The target was a YokE-like PH domain-containing protein from Flavobacteriaceae.

Target sequence: MTIQEFLDKQTRECRILFQTLNKLILDYDKLVTVEVGSIMSVKEAFVYKQDDVFKYGLTATKNYFSYHSMVMYAFPEVLDTFKRQSKGIVFQKGCFNFNTLESINISSFRLFLEASSQRDFSPVIKHYKQKKK

Starting nanobody, numbered sequentially rather than by an antibody scheme: QVQLVESGGGSVQAGGSLRLSCAASGVTSDAFRMGWFRQAPGKQREFVAAILLVNGSPYYADSVKGRFTITRDNAKNTMYLQMDSLKPEDTAVYYCNALELLDGGGGYDYWGQGTQVTVSS

All structures and binding effects described here were inferred by computation, not observed in experiments.

## Variant 1

F32→Q/L102→I was made on the starting nanobody, the first template. In CDR1, F32 lay against target A74, P123, V124 and H127, while the backbone of CDR3's L102 hydrogen-bonded to target Y128. Computed binding went down sharply, and the complex could not be placed reliably. Losing an aromatic ring from a largely nonpolar patch was a plausible cause, though neither mutation was tested alone.

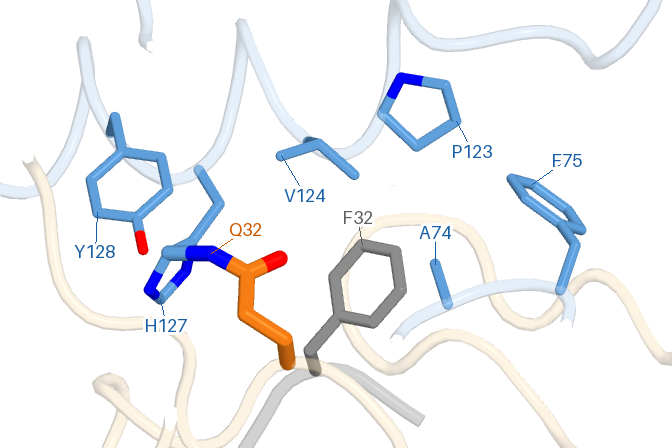
F32→Q, with the old side chain in gray, the new in orange, and target residues including A74, P123 and H127 in blue. Here and below, any dashes link polar atoms that lie close in one sampled model; the text goes by what most predictions agree on, which may be fewer bonds.

## Variant 2

In V54→M/G105→W/Y108→E, CDR2's V54 had rested on target P123 and K126. In CDR3, G105 had grazed target M70, Y73 and Y128, and Y108 had grazed K93. Computed binding hardly moved, so the template stayed. M54 added target H127, and W105 covered I39, M40, F54, M70 and Y73. Losses elsewhere, including backbone hydrogen bonds to target H127 and Y73, may have offset these gains.

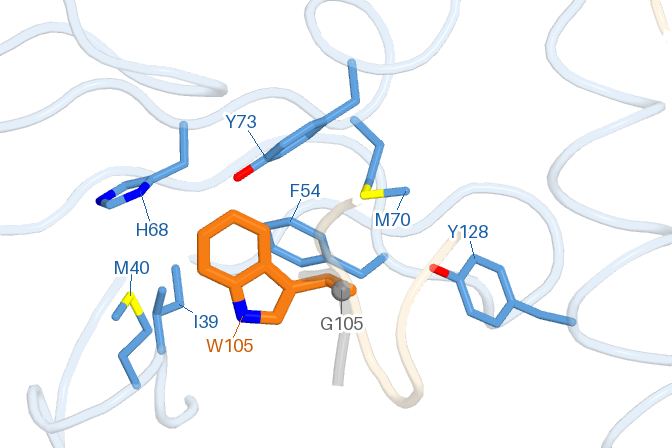
G105→W beside target I39, M40, F54, M70 and Y73.

## Variant 3

L52→I altered a CDR2 leucine that contacted target F75 and P123. Computed binding stayed level, and the mutation was not kept. Isoleucine met the same partners, suggesting that either branched hydrophobic shape suited this spot.

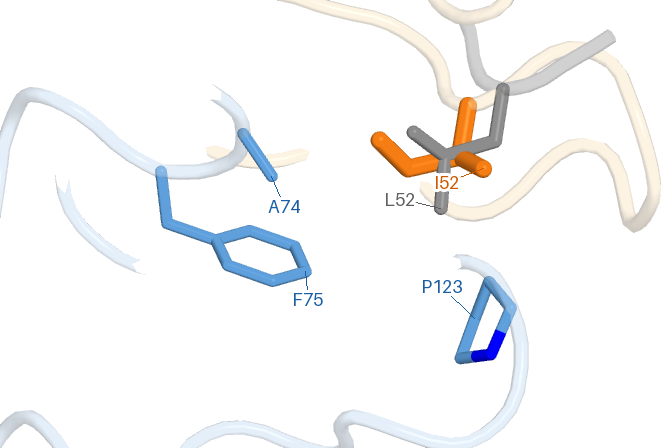
L52→I with target A74, F75 and P123.

## Variant 4

D30→S/A31→D/D109→E changed two salt-bridging residues: CDR1's D30 paired with target K131, and CDR3's D109 with target K93. A31 only brushed target H127. With computed binding essentially unchanged, the template remained. Both bridges disappeared, while binder F32 gained target F75 and binder R33 bonded to the backbone of Y73. Either the bridges contributed little or these gains compensated.

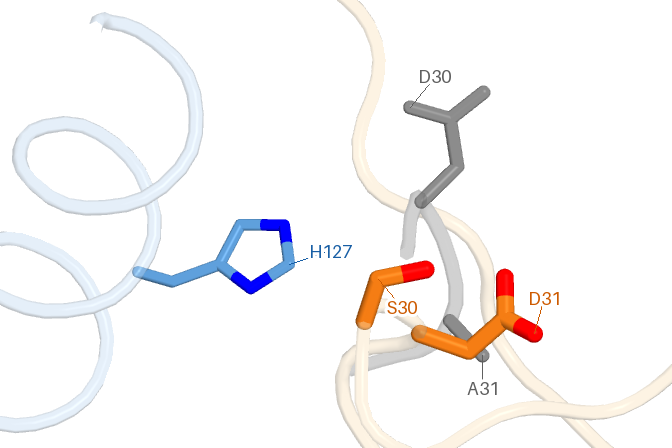
D30→S/A31→D near target H127, with the old binder overlaid on the new pose.

## Variant 5

S29→H/F32→M returned to CDR1, where S29 skimmed target H127 and K131, and F32 sat among A74, P123, V124 and H127. Computed binding went down. M32 retained only target A74, H29 had no lasting contact, and binder D62 came near the like-charged target D80. Flexible methionine probably filled the site less well than a flat ring, although its effect was not isolated.

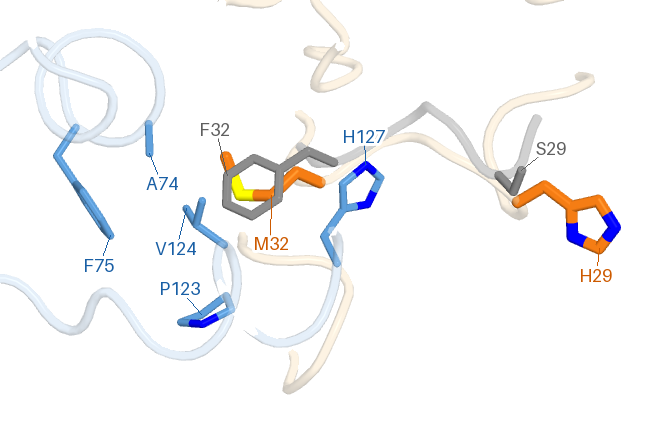
S29→H/F32→M with target A74, P123, V124 and H127.

## Variant 6

L52→I/G107→I replaced the leucine lying on target F75 and P123 and a CDR3 glycine whose backbone bonded to target Y73. The pair sent computed binding far down. I52 kept only F75, and I107 pressed against target M70 and Y73. Because L52→I alone had been neutral, the likelier problem was a bulky, beta-branched residue at 107 constraining the loop.

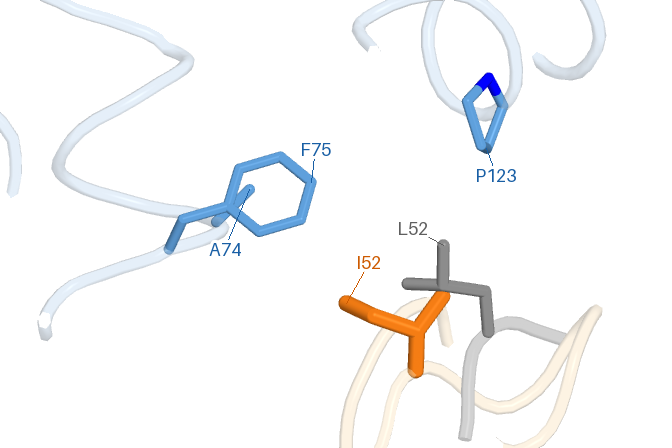
L52→I beside target A74, F75 and P123.

## Variant 7

S29→L/G107→D changed the serine at the fringe of target H127 and K131, along with the glycine bonded to target Y73. Computed binding went down steeply, and no dependable pose emerged. Aspartate may have been poorly suited beside the Y73 ring, but the two mutations' effects could not be separated.

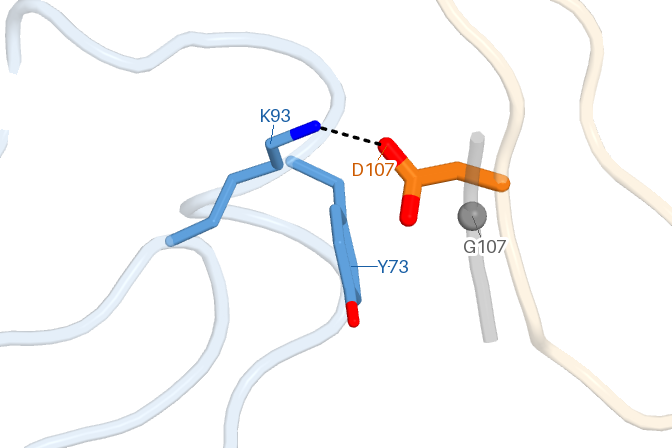
G107→D near target Y73 and K93.

## Variant 8

G105→M/G107→A gave side chains to two CDR3 glycines. G105 had only skirted target M70, Y73 and Y128, while G107 made its backbone bond to Y73. Computed binding went up, and this variant became the template. M105 reached the hydrophobic target residues I39, M40 and F54, and A107 settled against Y73. Added nonpolar burial and a less floppy loop could both have helped, with neither mutation earning sole credit.

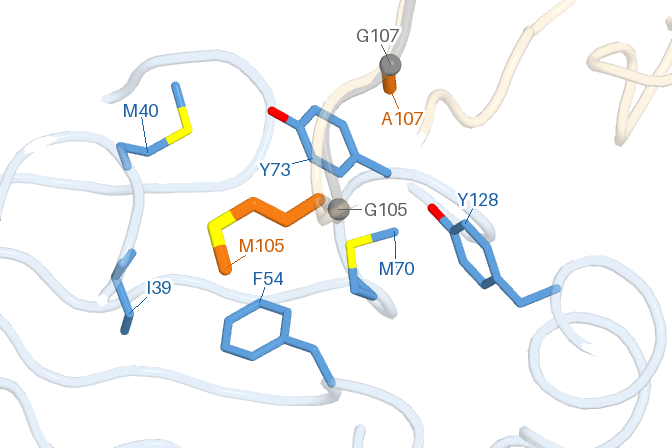
G105→M/G107→A with target I39, M40, F54 and Y73.

## Variant 9

Next came S57→K/L99→A/M105→G. CDR2's S57 had no stable partner, CDR3's L99 lightly touched target Y73 and A74, and M105 covered target I39, M40 and F54. Down went computed binding, by a wide margin. Neither K57 nor A99 engaged the target, G105 made only glancing contacts, and binder F32 and Y59 lost some of theirs. Vacating the hydrophobic patch probably contributed, though the other mutations may have too.

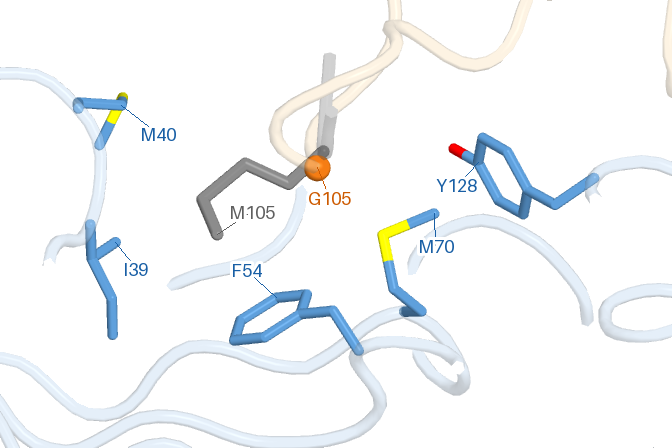
M105→G beside target I39, M40 and F54.

## Variant 10

R33→L/Y59→N/L101→N spanned all three CDRs. R33 bonded to the backbone of target Y73 and A74, and Y59 lay on target F75 while bonding to E77 and R119. L101 nestled among target M70, V124, H127 and Y128, with backbone bonds to H127 and K131. Computed binding went down heavily, leaving no trustworthy pose. Replacing so many well-connected residues probably removed too much of the interface, but their individual shares were unknown.

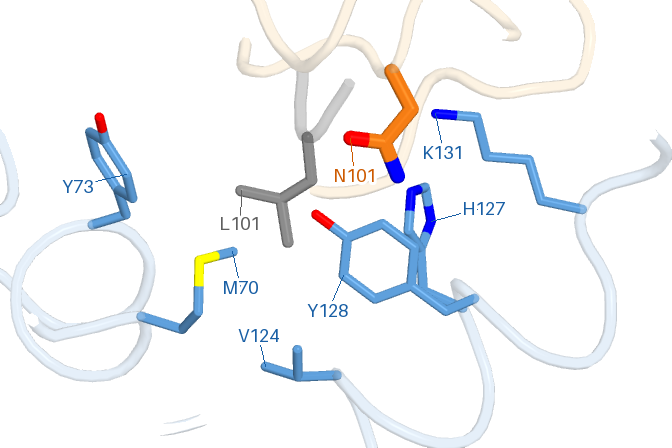
L101→N overlaid on the earlier pose, with target M70, V124, H127 and Y128.

## Variant 11

L101→I alone reshaped the CDR3 leucine seated among target M70, V124, H127 and Y128. Computed binding went down a long way. I101 lost V124 and the backbone bond to target K131, and binder Y59 lost its hydrogen bond to target E77. Since the two isomers are similarly hydrophobic, branching closer to the backbone probably spoiled the fit.

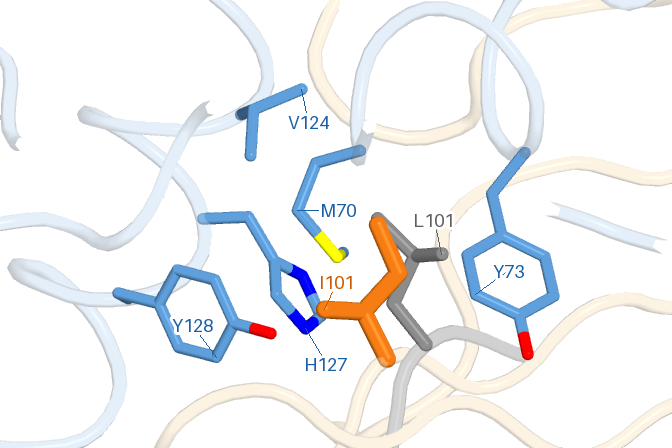
L101→I among target M70, V124, H127 and Y128.

## Variant 12

A31→I enlarged a CDR1 residue in marginal contact with target H127. It brought computed binding up and joined the template. I31 still only brushed H127, but binder R33 gained target P76 and binder M105 gained target H68, while some other contacts lapsed. An indirect effect on the loop or pose was possible, as the local contacts did not explain the rise.

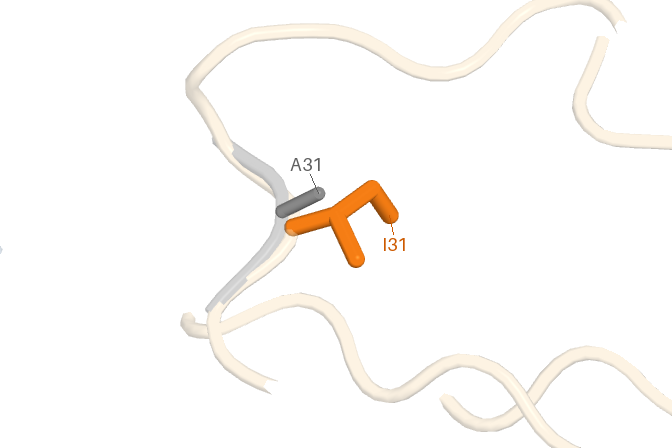
A31→I, with no target residue near enough to be drawn.

## Variant 13

Y59→W exchanged the CDR2 tyrosine that rested on target F75 and hydrogen-bonded to E77. There was no appreciable change in computed binding, and the template was retained. Tryptophan preserved both interactions, suggesting that either aromatic hydrogen-bond donor could serve.

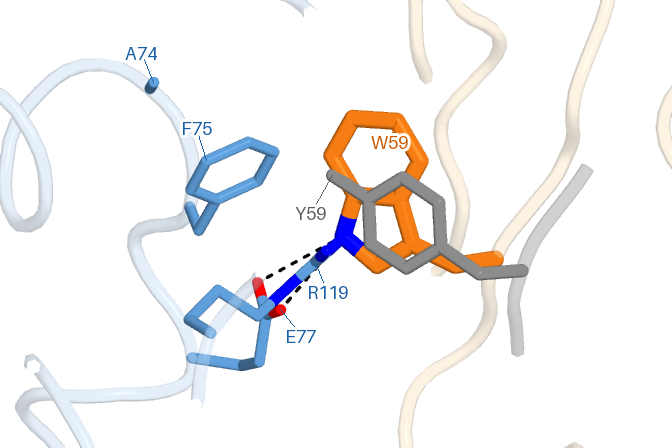
Y59→W with target F75, E77 and R119.

## Variant 14

L101→I/G106→R/Y108→H lay within CDR3. L101 now contacted target M70, A74, H127 and Y128, whereas G106 skimmed M70, Y73 and Y128, and Y108 skimmed K93. This took computed binding down. I101 kept those partners and added backbone bonds, R106 found no steady partner, and H108 stayed peripheral. The contacts offered little explanation, though the result agreed with the earlier cost of L101→I.

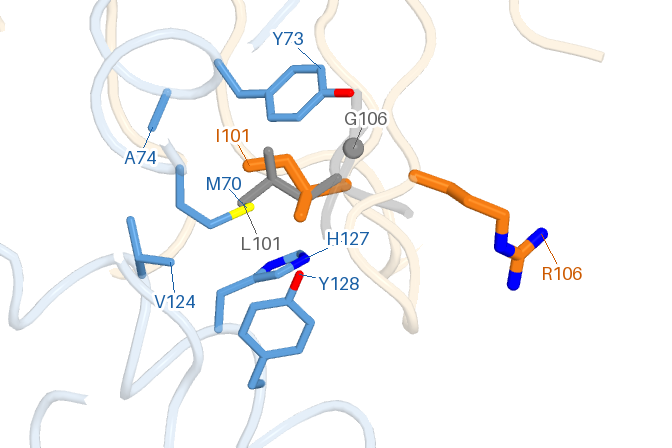
L101→I/G106→R with target M70, Y73, H127 and Y128.

## Variant 15

M34→V/L52→I/Y59→W combined a CDR1 position lacking steady target contact with two in CDR2. L52 lay on target F75 and P123, and Y59 engaged target F75 and E77. Computed binding went up, and all three mutations were carried forward. V34 still had no partner, I52 kept both of its own, and W59 spread across target F75, E77 and R119. Each CDR2 mutation had been neutral alone, so the gain may have come from their pairing or from an indirect effect of V34.

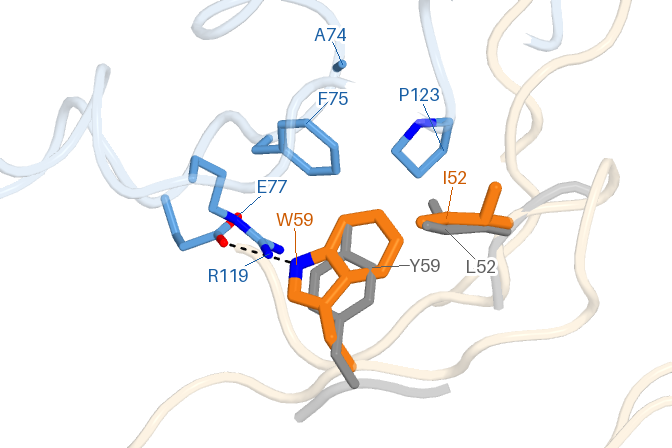
L52→I/Y59→W beside target F75, E77, R119 and P123.

## Variant 16

F32→Y added a hydroxyl to the CDR1 ring surrounded by target A74, F75, P123, V124 and H127. Computed binding went down, so phenylalanine stayed. Y32 lost F75 but kept the rest. This mostly nonpolar site probably lacked either room or a partner for the hydroxyl.

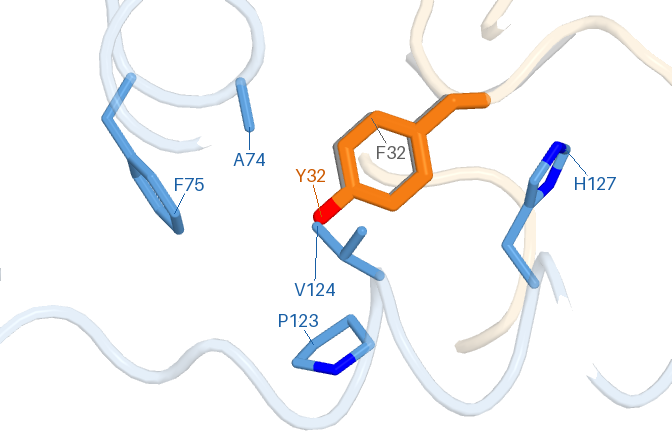
F32→Y among target A74, F75, P123, V124 and H127.

## The final design and the target's preferences

Variant 15 was the best overall, with computed binding far above that of the starting nanobody. It carried A31→I/M34→V/L52→I/Y59→W/G105→M/G107→A.

Final sequence: QVQLVESGGGSVQAGGSLRLSCAASGVTSDIFRVGWFRQAPGKQREFVAAIILVNGSPWYADSVKGRFTITRDNAKNTMYLQMDSLKPEDTAVYYCNALELLDGMGAYDYWGQGTQVTVSS

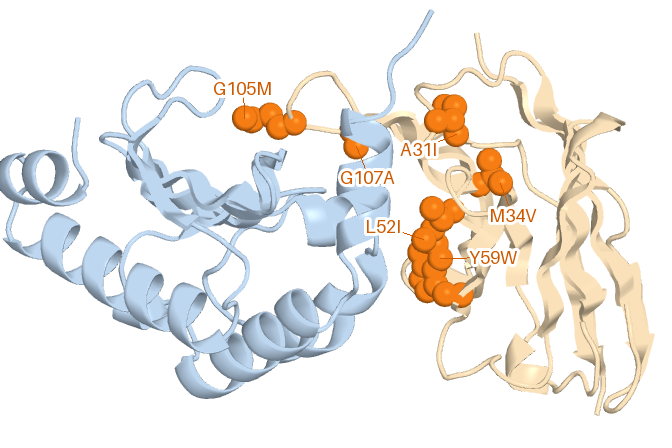
The final complex, with the target in pale blue, the binder in pale orange, and side chains differing from the start as orange spheres.

The predictions favored a largely hydrophobic interface with closely matched shapes. The clearest preferences were binder F32 against target A74, F75, P123, V124 and H127, and binder L101 against target H127 and Y128. In CDR3, a long nonpolar M105 reaching target I39 and F54 was favored together with a small A107 on target Y73. In CDR2, an aliphatic residue at 52 and an aromatic hydrogen-bond donor at 59 suited the surface around target F75 and E77, with I52 and W59 doing best alongside V34. Binder I31 helped for unclear reasons. Binder R33 supplied hydrogen bonds to the target backbone but was never mutated alone, while the salt bridges from binder positions 30 and 109 appeared dispensable.

The predictions argued against even the conservative mutations F32→Y and L101→I. On the weaker evidence of combined mutations, they also disfavored glutamine or methionine at 32, isoleucine or aspartate at 107, and a return to glycine at 105.